The target is a DUF3304 domain-containing protein from Enterobacterales, possibly just one domain of it. Its binding site spans strands, loops and part of a helix.

Target sequence: MILEIHSEIDRPILGFSVNGVAGANAFANGGGSITCCGDVSGDTAEVIWTLSTTRTQYNAGMRLEKRNMTLPLPKREWGENYLHVHFMPGDKVLLGWSKDSFSPYEDLHNGGYKTRVRQDVKDKLYGTGKMN

Starting minibinder, 94 residues: SEEDRLIAKLEAGFAALREKFGISERNLRLFRDSDGSLAIGYVYLEEDDDISEEVPAVQALDNLSEESVDEIIFFFNALYSVYLGVKGEPLEAV

Nothing here is measured; every structure and outcome is computed. Initially, the binder's second strand meets target Gly23 and Asn25, while its second helix covers a surface including target Leu14, Phe27, Arg55 and Tyr58. Each variant mutates the baseline, the best binder so far, and is compared with it.

How does mutating glutamate 46 to tyrosine change affinity for the target?

Prediction: It probably raises it greatly. On the second strand, glutamate only grazes target Ala22, whereas tyrosine lies against Gly15, Phe16, Ser17 and Ala22 and hydrogen-bonds to Ser17. A hydroxyl-bearing ring seems to suit this partly polar patch. Binder Asp48 also gains a salt bridge to target Lys66. This variant becomes the baseline.

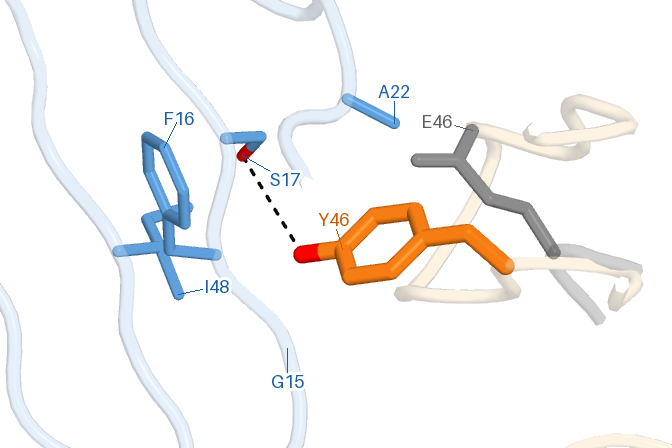
Glutamate 46 (old, gray) to tyrosine (new, orange), with target Gly15, Phe16, Ser17 and Ala22 in blue. The close-ups each come from a single predicted structure, whose polar contacts are dashed; some don't hold up in repeat predictions, and the text doesn't count them.

Should tyrosine 42 to glutamine go into the affinity-maturation round?

Prediction: No; alone, it seems to undermine binding. Either side chain hydrogen-bonds from the second strand to target Asn25, but only the ring also rests against it, which may explain the loss.

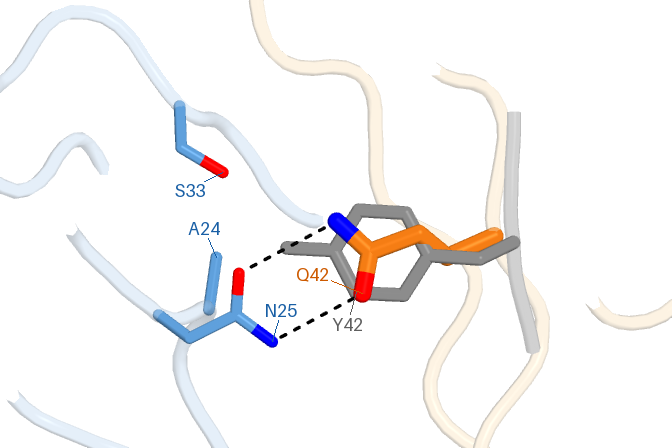
Tyrosine 42 to glutamine, with target Ala24, Asn25 and Ser33.

Is binding increased, decreased or unchanged by tyrosine 44 to serine?

Prediction: Decreased. This second-strand position keeps its hydrogen bond to target Asn25 but loses its packing there and its bond to the Gly23 backbone. Serine is presumably too short to do all three.

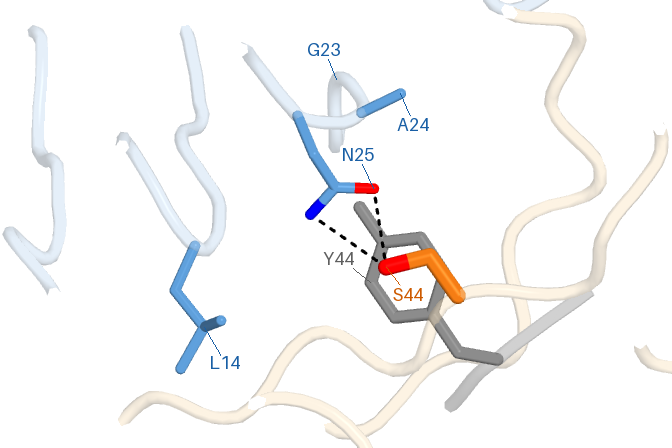
Tyrosine 44 to serine, near target Gly23 and Asn25.

What does tyrosine 46 to leucine do to affinity?

Prediction: It probably lowers it. Leucine retains target Ala22 but gives up Gly15, Phe16 and Ser17. Hydrophobicity apparently cannot replace tyrosine's reach and hydrogen bond.

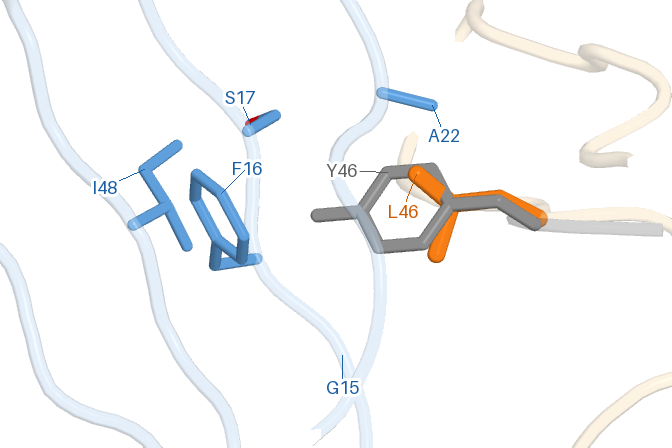
Tyrosine 46 to leucine, beside target Phe16, Ser17 and Ala22.

Should the pair valine 55 to alanine and leucine 91 to valine be carried forward?

Prediction: No; it seems to weaken binding. On the third strand, alanine loses valine's contact with target Thr35, while loop position 91 has no lasting contact either way. Binder Glu53 also lets go of target Ala22. The strand mutation is the likelier cause, but neither is tested alone.

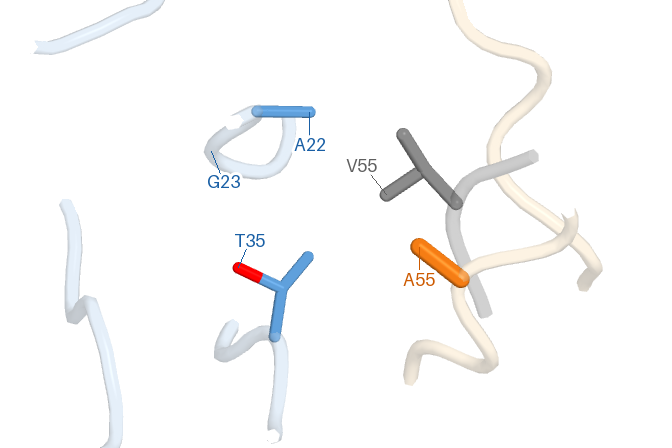
Valine 55 to alanine, with target Ala22, Gly23 and Thr35.

Does leucine 91 to phenylalanine increase binding, decrease it or leave it unchanged?

Prediction: Essentially unchanged. Neither side chain engages the target consistently from this loop, so the ring likely has nothing to grip.

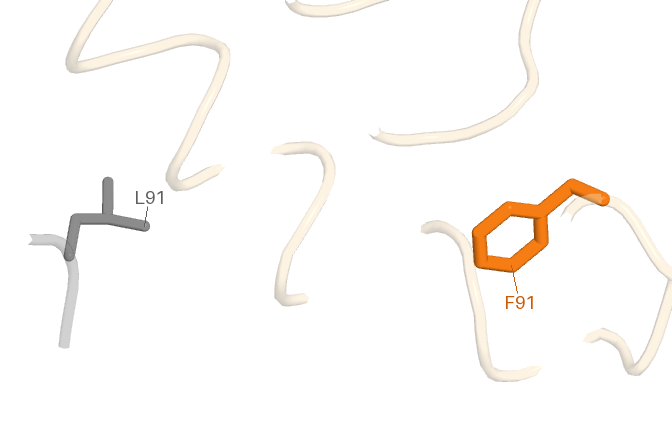
Leucine 91 to phenylalanine, with the old binder overlaid on the new pose and no target residue near enough to draw.

How does asparagine 27 to aspartate affect affinity?

Prediction: It probably leaves it unchanged. This binder loop residue has no stable target partner before or after gaining a negative charge.

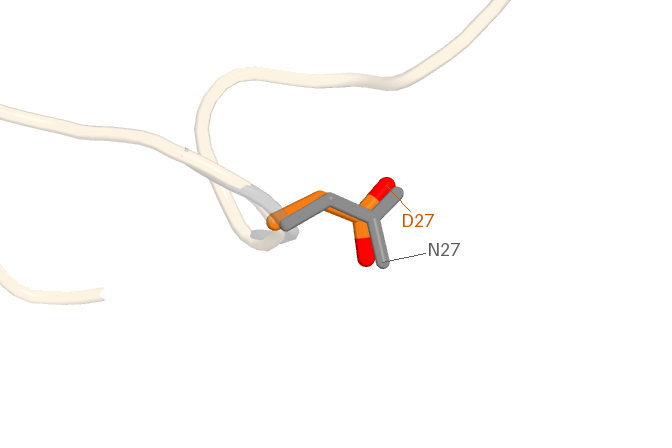
Asparagine 27 to aspartate, with no target residue within drawing range.

Is leucine 79 to lysine worth keeping?

Prediction: No; it appears to impair binding. On the second helix, lysine preserves contact with target Leu14 and adds a hydrogen bond to its backbone. However, binder Tyr44 trades its bonds to target Gly23 and Asn25 for contact with Gly15 and Ala22. That shift, or placing charge beside a hydrophobic residue, may outweigh the new bond.

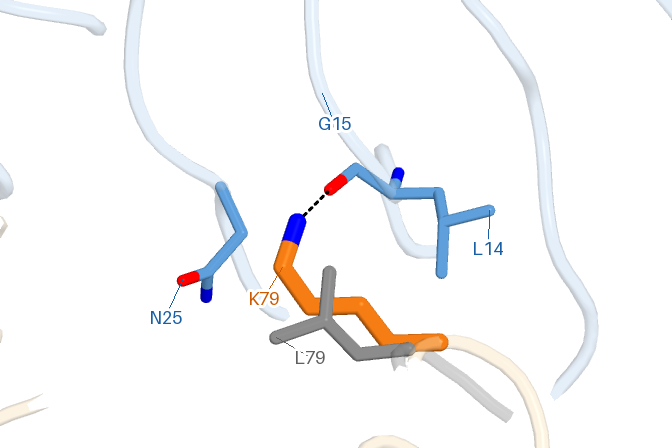
Leucine 79 to lysine, near target Leu14, Gly15 and Asn25.

Is binding stronger, weaker or unchanged after phenylalanine 74 to glutamine?

Prediction: Much weaker. Phenylalanine on the second helix nestles against target Thr54, Arg55 and Tyr58, and plausibly anchors the helix as a polar amide cannot. The variant cannot be placed reliably on the target, so glutamine's contacts are unknown.

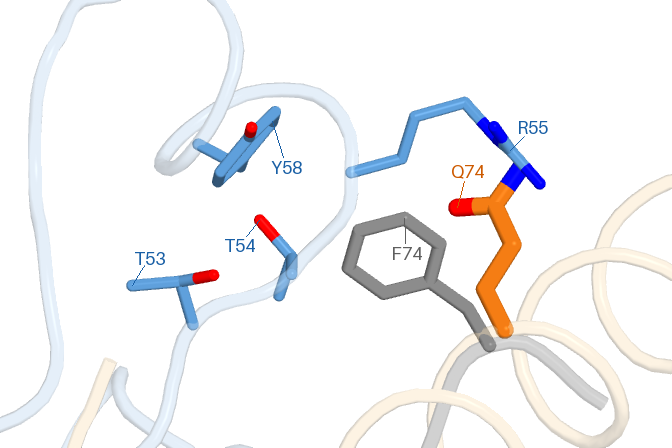
Phenylalanine 74 to glutamine, overlaid on the earlier pose beside target Thr54, Arg55 and Tyr58.

How does glutamate 53 to glycine change affinity?

Prediction: It probably makes little difference. Third-strand glutamate touches target Ala22 and hydrogen-bonds to its backbone; glycine does neither. The contacts do not explain why this is tolerated.

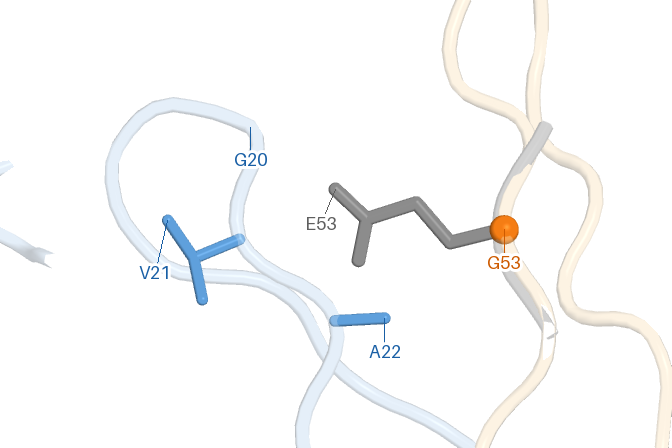
Glutamate 53 to glycine, with target Gly20, Val21 and Ala22.

Should proline 56 to arginine go forward?

Prediction: Optional; binding seems unaffected. Proline's backbone, in the third strand, hydrogen-bonds to target Thr35, while arginine merely brushes Ile34 and Thr35, apparently finding no partner for its charge. The baseline keeps proline.

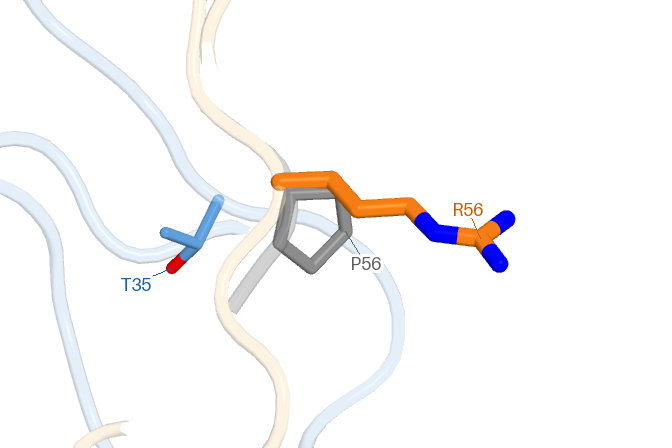
Proline 56 to arginine, beside target Thr35.

Does binding rise, fall or hold steady with valine 82 to histidine?

Prediction: It rises. This second-helix position still meets target Leu14 and now also reaches Leu64, suggesting that the larger ring bridges the two leucines. This variant becomes the baseline.

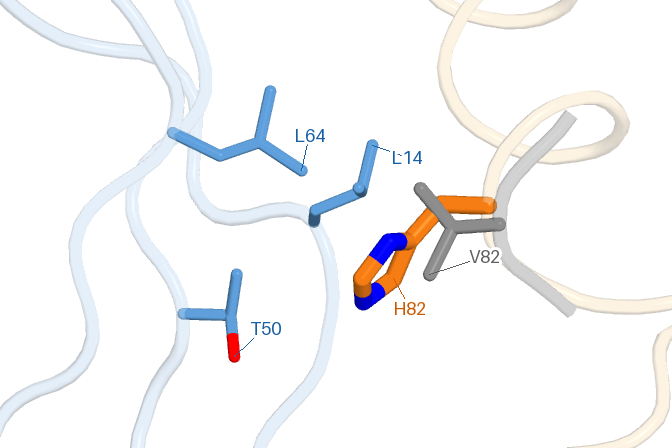
Valine 82 to histidine, with target Leu14, Thr50 and Leu64.

What happens to affinity on mutating tyrosine 46 to glutamate?

Prediction: It probably drops sharply. The reversal removes contacts with target Gly15, Phe16, Ser17 and Ala22, along with binder Asp48's salt bridge to target Lys66. Tyrosine seems both to cover this patch and to position its neighbors.

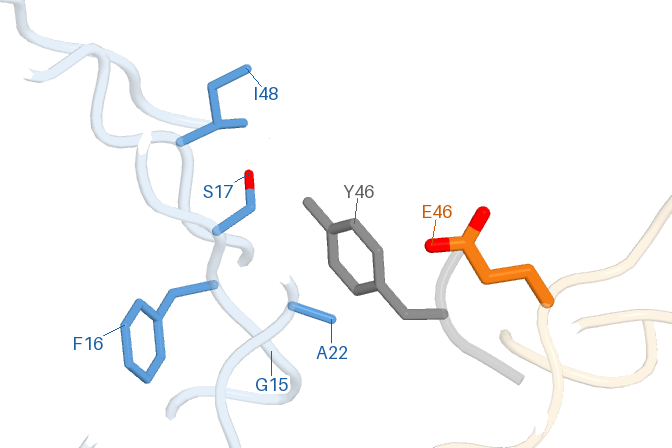
Tyrosine 46 to glutamate, near target Gly15, Phe16, Ser17 and Ala22.

Does alanine 57 to tryptophan belong in the maturing binder?

Prediction: No; it seems to undermine binding. Third-strand alanine skims target Ala24 and Ile34, whereas tryptophan presses against Gly23, Ala24 and Thr35. Yet binder Tyr46, Asp48 and Glu53 lose interactions, suggesting that the bulk disturbs the surrounding fit.

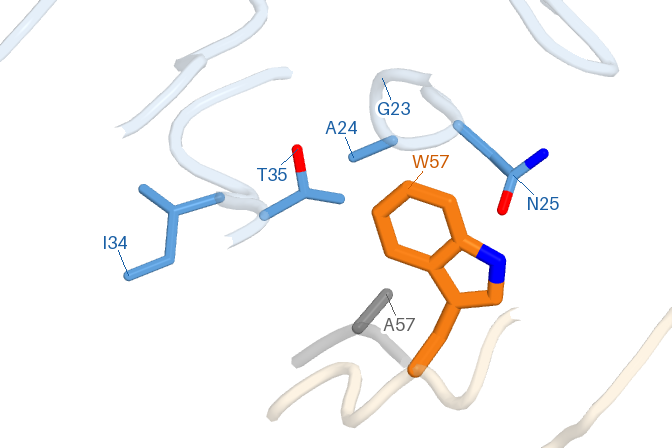
Alanine 57 to tryptophan, with target Gly23, Ala24, Ile34 and Thr35.

Is binding increased, decreased or unchanged by isoleucine 72 to valine together with phenylalanine 75 to valine?

Prediction: Decreased. Both second-helix positions still touch target Phe27, and position 75 retains target Pro12 but loses Leu14 and Asn25. Reduced hydrophobic coverage is a plausible cause, though the mutations' effects cannot be separated.

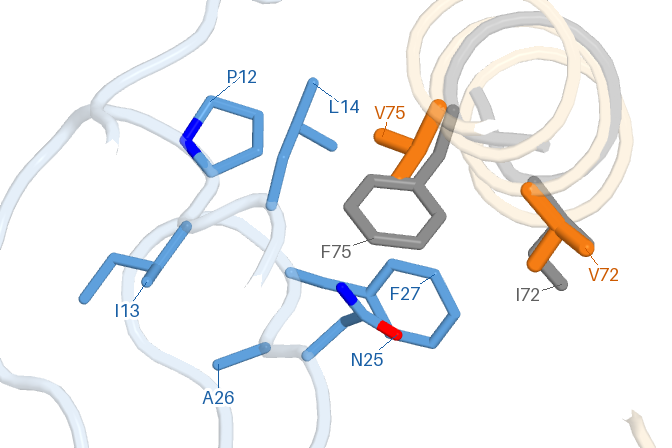
Isoleucine 72 to valine and phenylalanine 75 to valine, with target Pro12, Leu14, Asn25 and Phe27.

How does isoleucine 72 to tyrosine alter affinity?

Prediction: It probably lowers it. Contact with target Phe27 persists, but binder Val58 loses its backbone hydrogen bond with target Ile34. The larger side chain may unsettle that strand pairing.

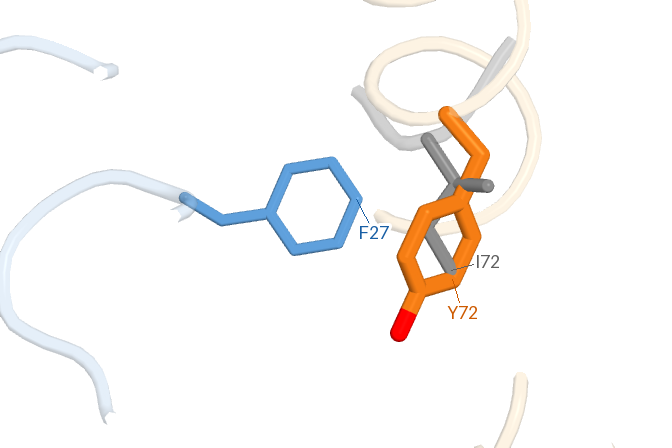
Isoleucine 72 to tyrosine, beside target Phe27.

Should isoleucine 72 to leucine be adopted?

Prediction: No; binding seems to suffer. Leucine also touches target Phe27, but binder Phe76 no longer does, and some third-strand packing disappears. Since these side chains are isomers, shape appears to matter here.

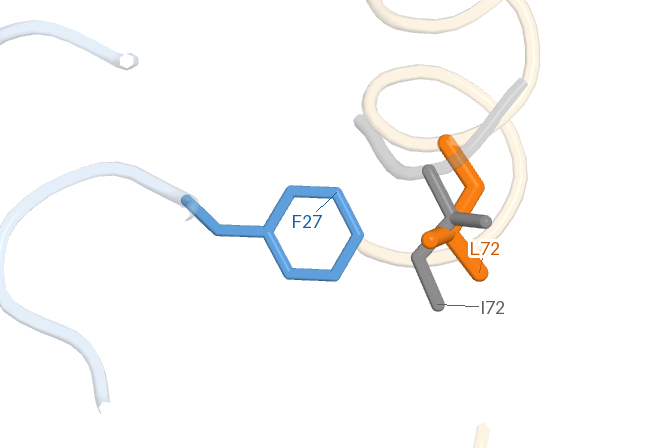
Isoleucine 72 to leucine, beside target Phe27.

Do tyrosine 42 to glutamine and glutamate 53 to glutamine together increase binding, decrease it or leave it unchanged?

Prediction: They increase it. Binder Gln42 again keeps the hydrogen bond to target Asn25 without the ring's packing. Binder Gln53 retains contact with target Ala22 and hydrogen-bonds to the Gly20 and Ala22 backbones; unlike a carboxylate, an amide can donate as well as accept. Binder Val55 and Ala57 gain contacts, while Tyr44 and Tyr46 lose some. Since Gln42 alone fares worse on an earlier baseline, Gln53 or the combination may be responsible, but Gln53 is never tested alone. Both mutations are kept.

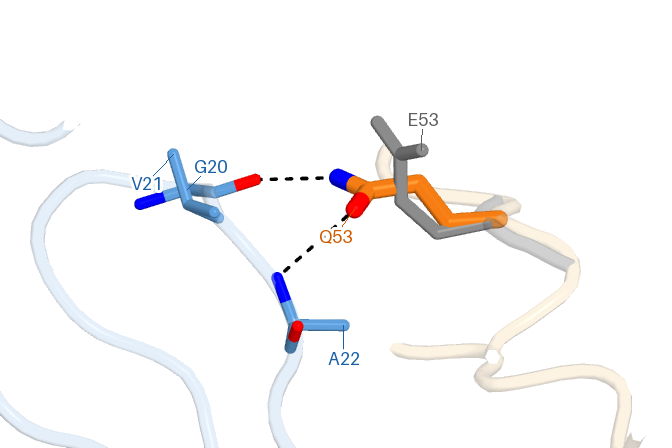
Glutamate 53 to glutamine, with target Gly20, Val21 and Ala22.

This last variant is the best overall. It carries Gln42, Tyr46, Gln53 and His82, and is predicted to bind far better than the starting design.

Final sequence: SEEDRLIAKLEAGFAALREKFGISERNLRLFRDSDGSLAIGQVYLYEDDDISQEVPAVQALDNLSEESVDEIIFFFNALYSHYLGVKGEPLEAV

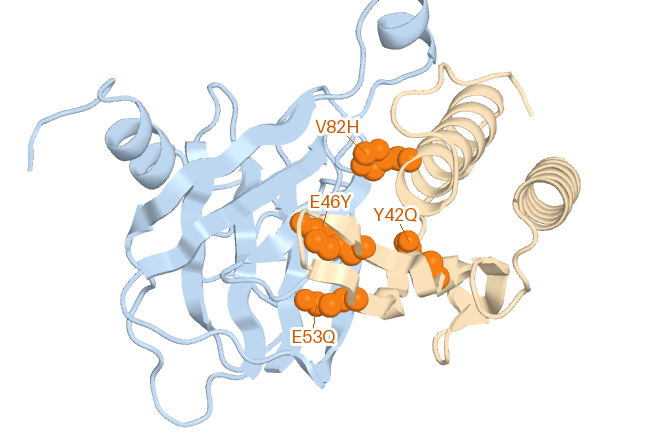
The final complex, with the target pale blue, the binder pale orange and side chains that differ from the start as orange spheres.

The predictions favor a binder that holds this target with both a helix and strands. On the helix, they favor aromatic Phe74 against target Thr54, Arg55 and Tyr58; hydrophobic Ile72 and probably Phe75 against target Phe27; and Leu79 and the His82 ring against target Leu14. On the strands, they favor Tyr46 reaching target Ser17, Tyr44 reaching target Gly23, a small residue at 57, and backbone pairing with target Ile34. Amides at binder positions 42 and 53 are favored together, bonding to target Asn25 and the Gly20 to Ala22 backbone, respectively.

Above all, the predictions disfavor removing the binder's rings at 46 and 74. They also argue against lysine at 79, bulk at 57, serine at 44, reshaping Ile72 and introducing Gln42 alone. Loop positions 27 and 91 appear to offer little gain.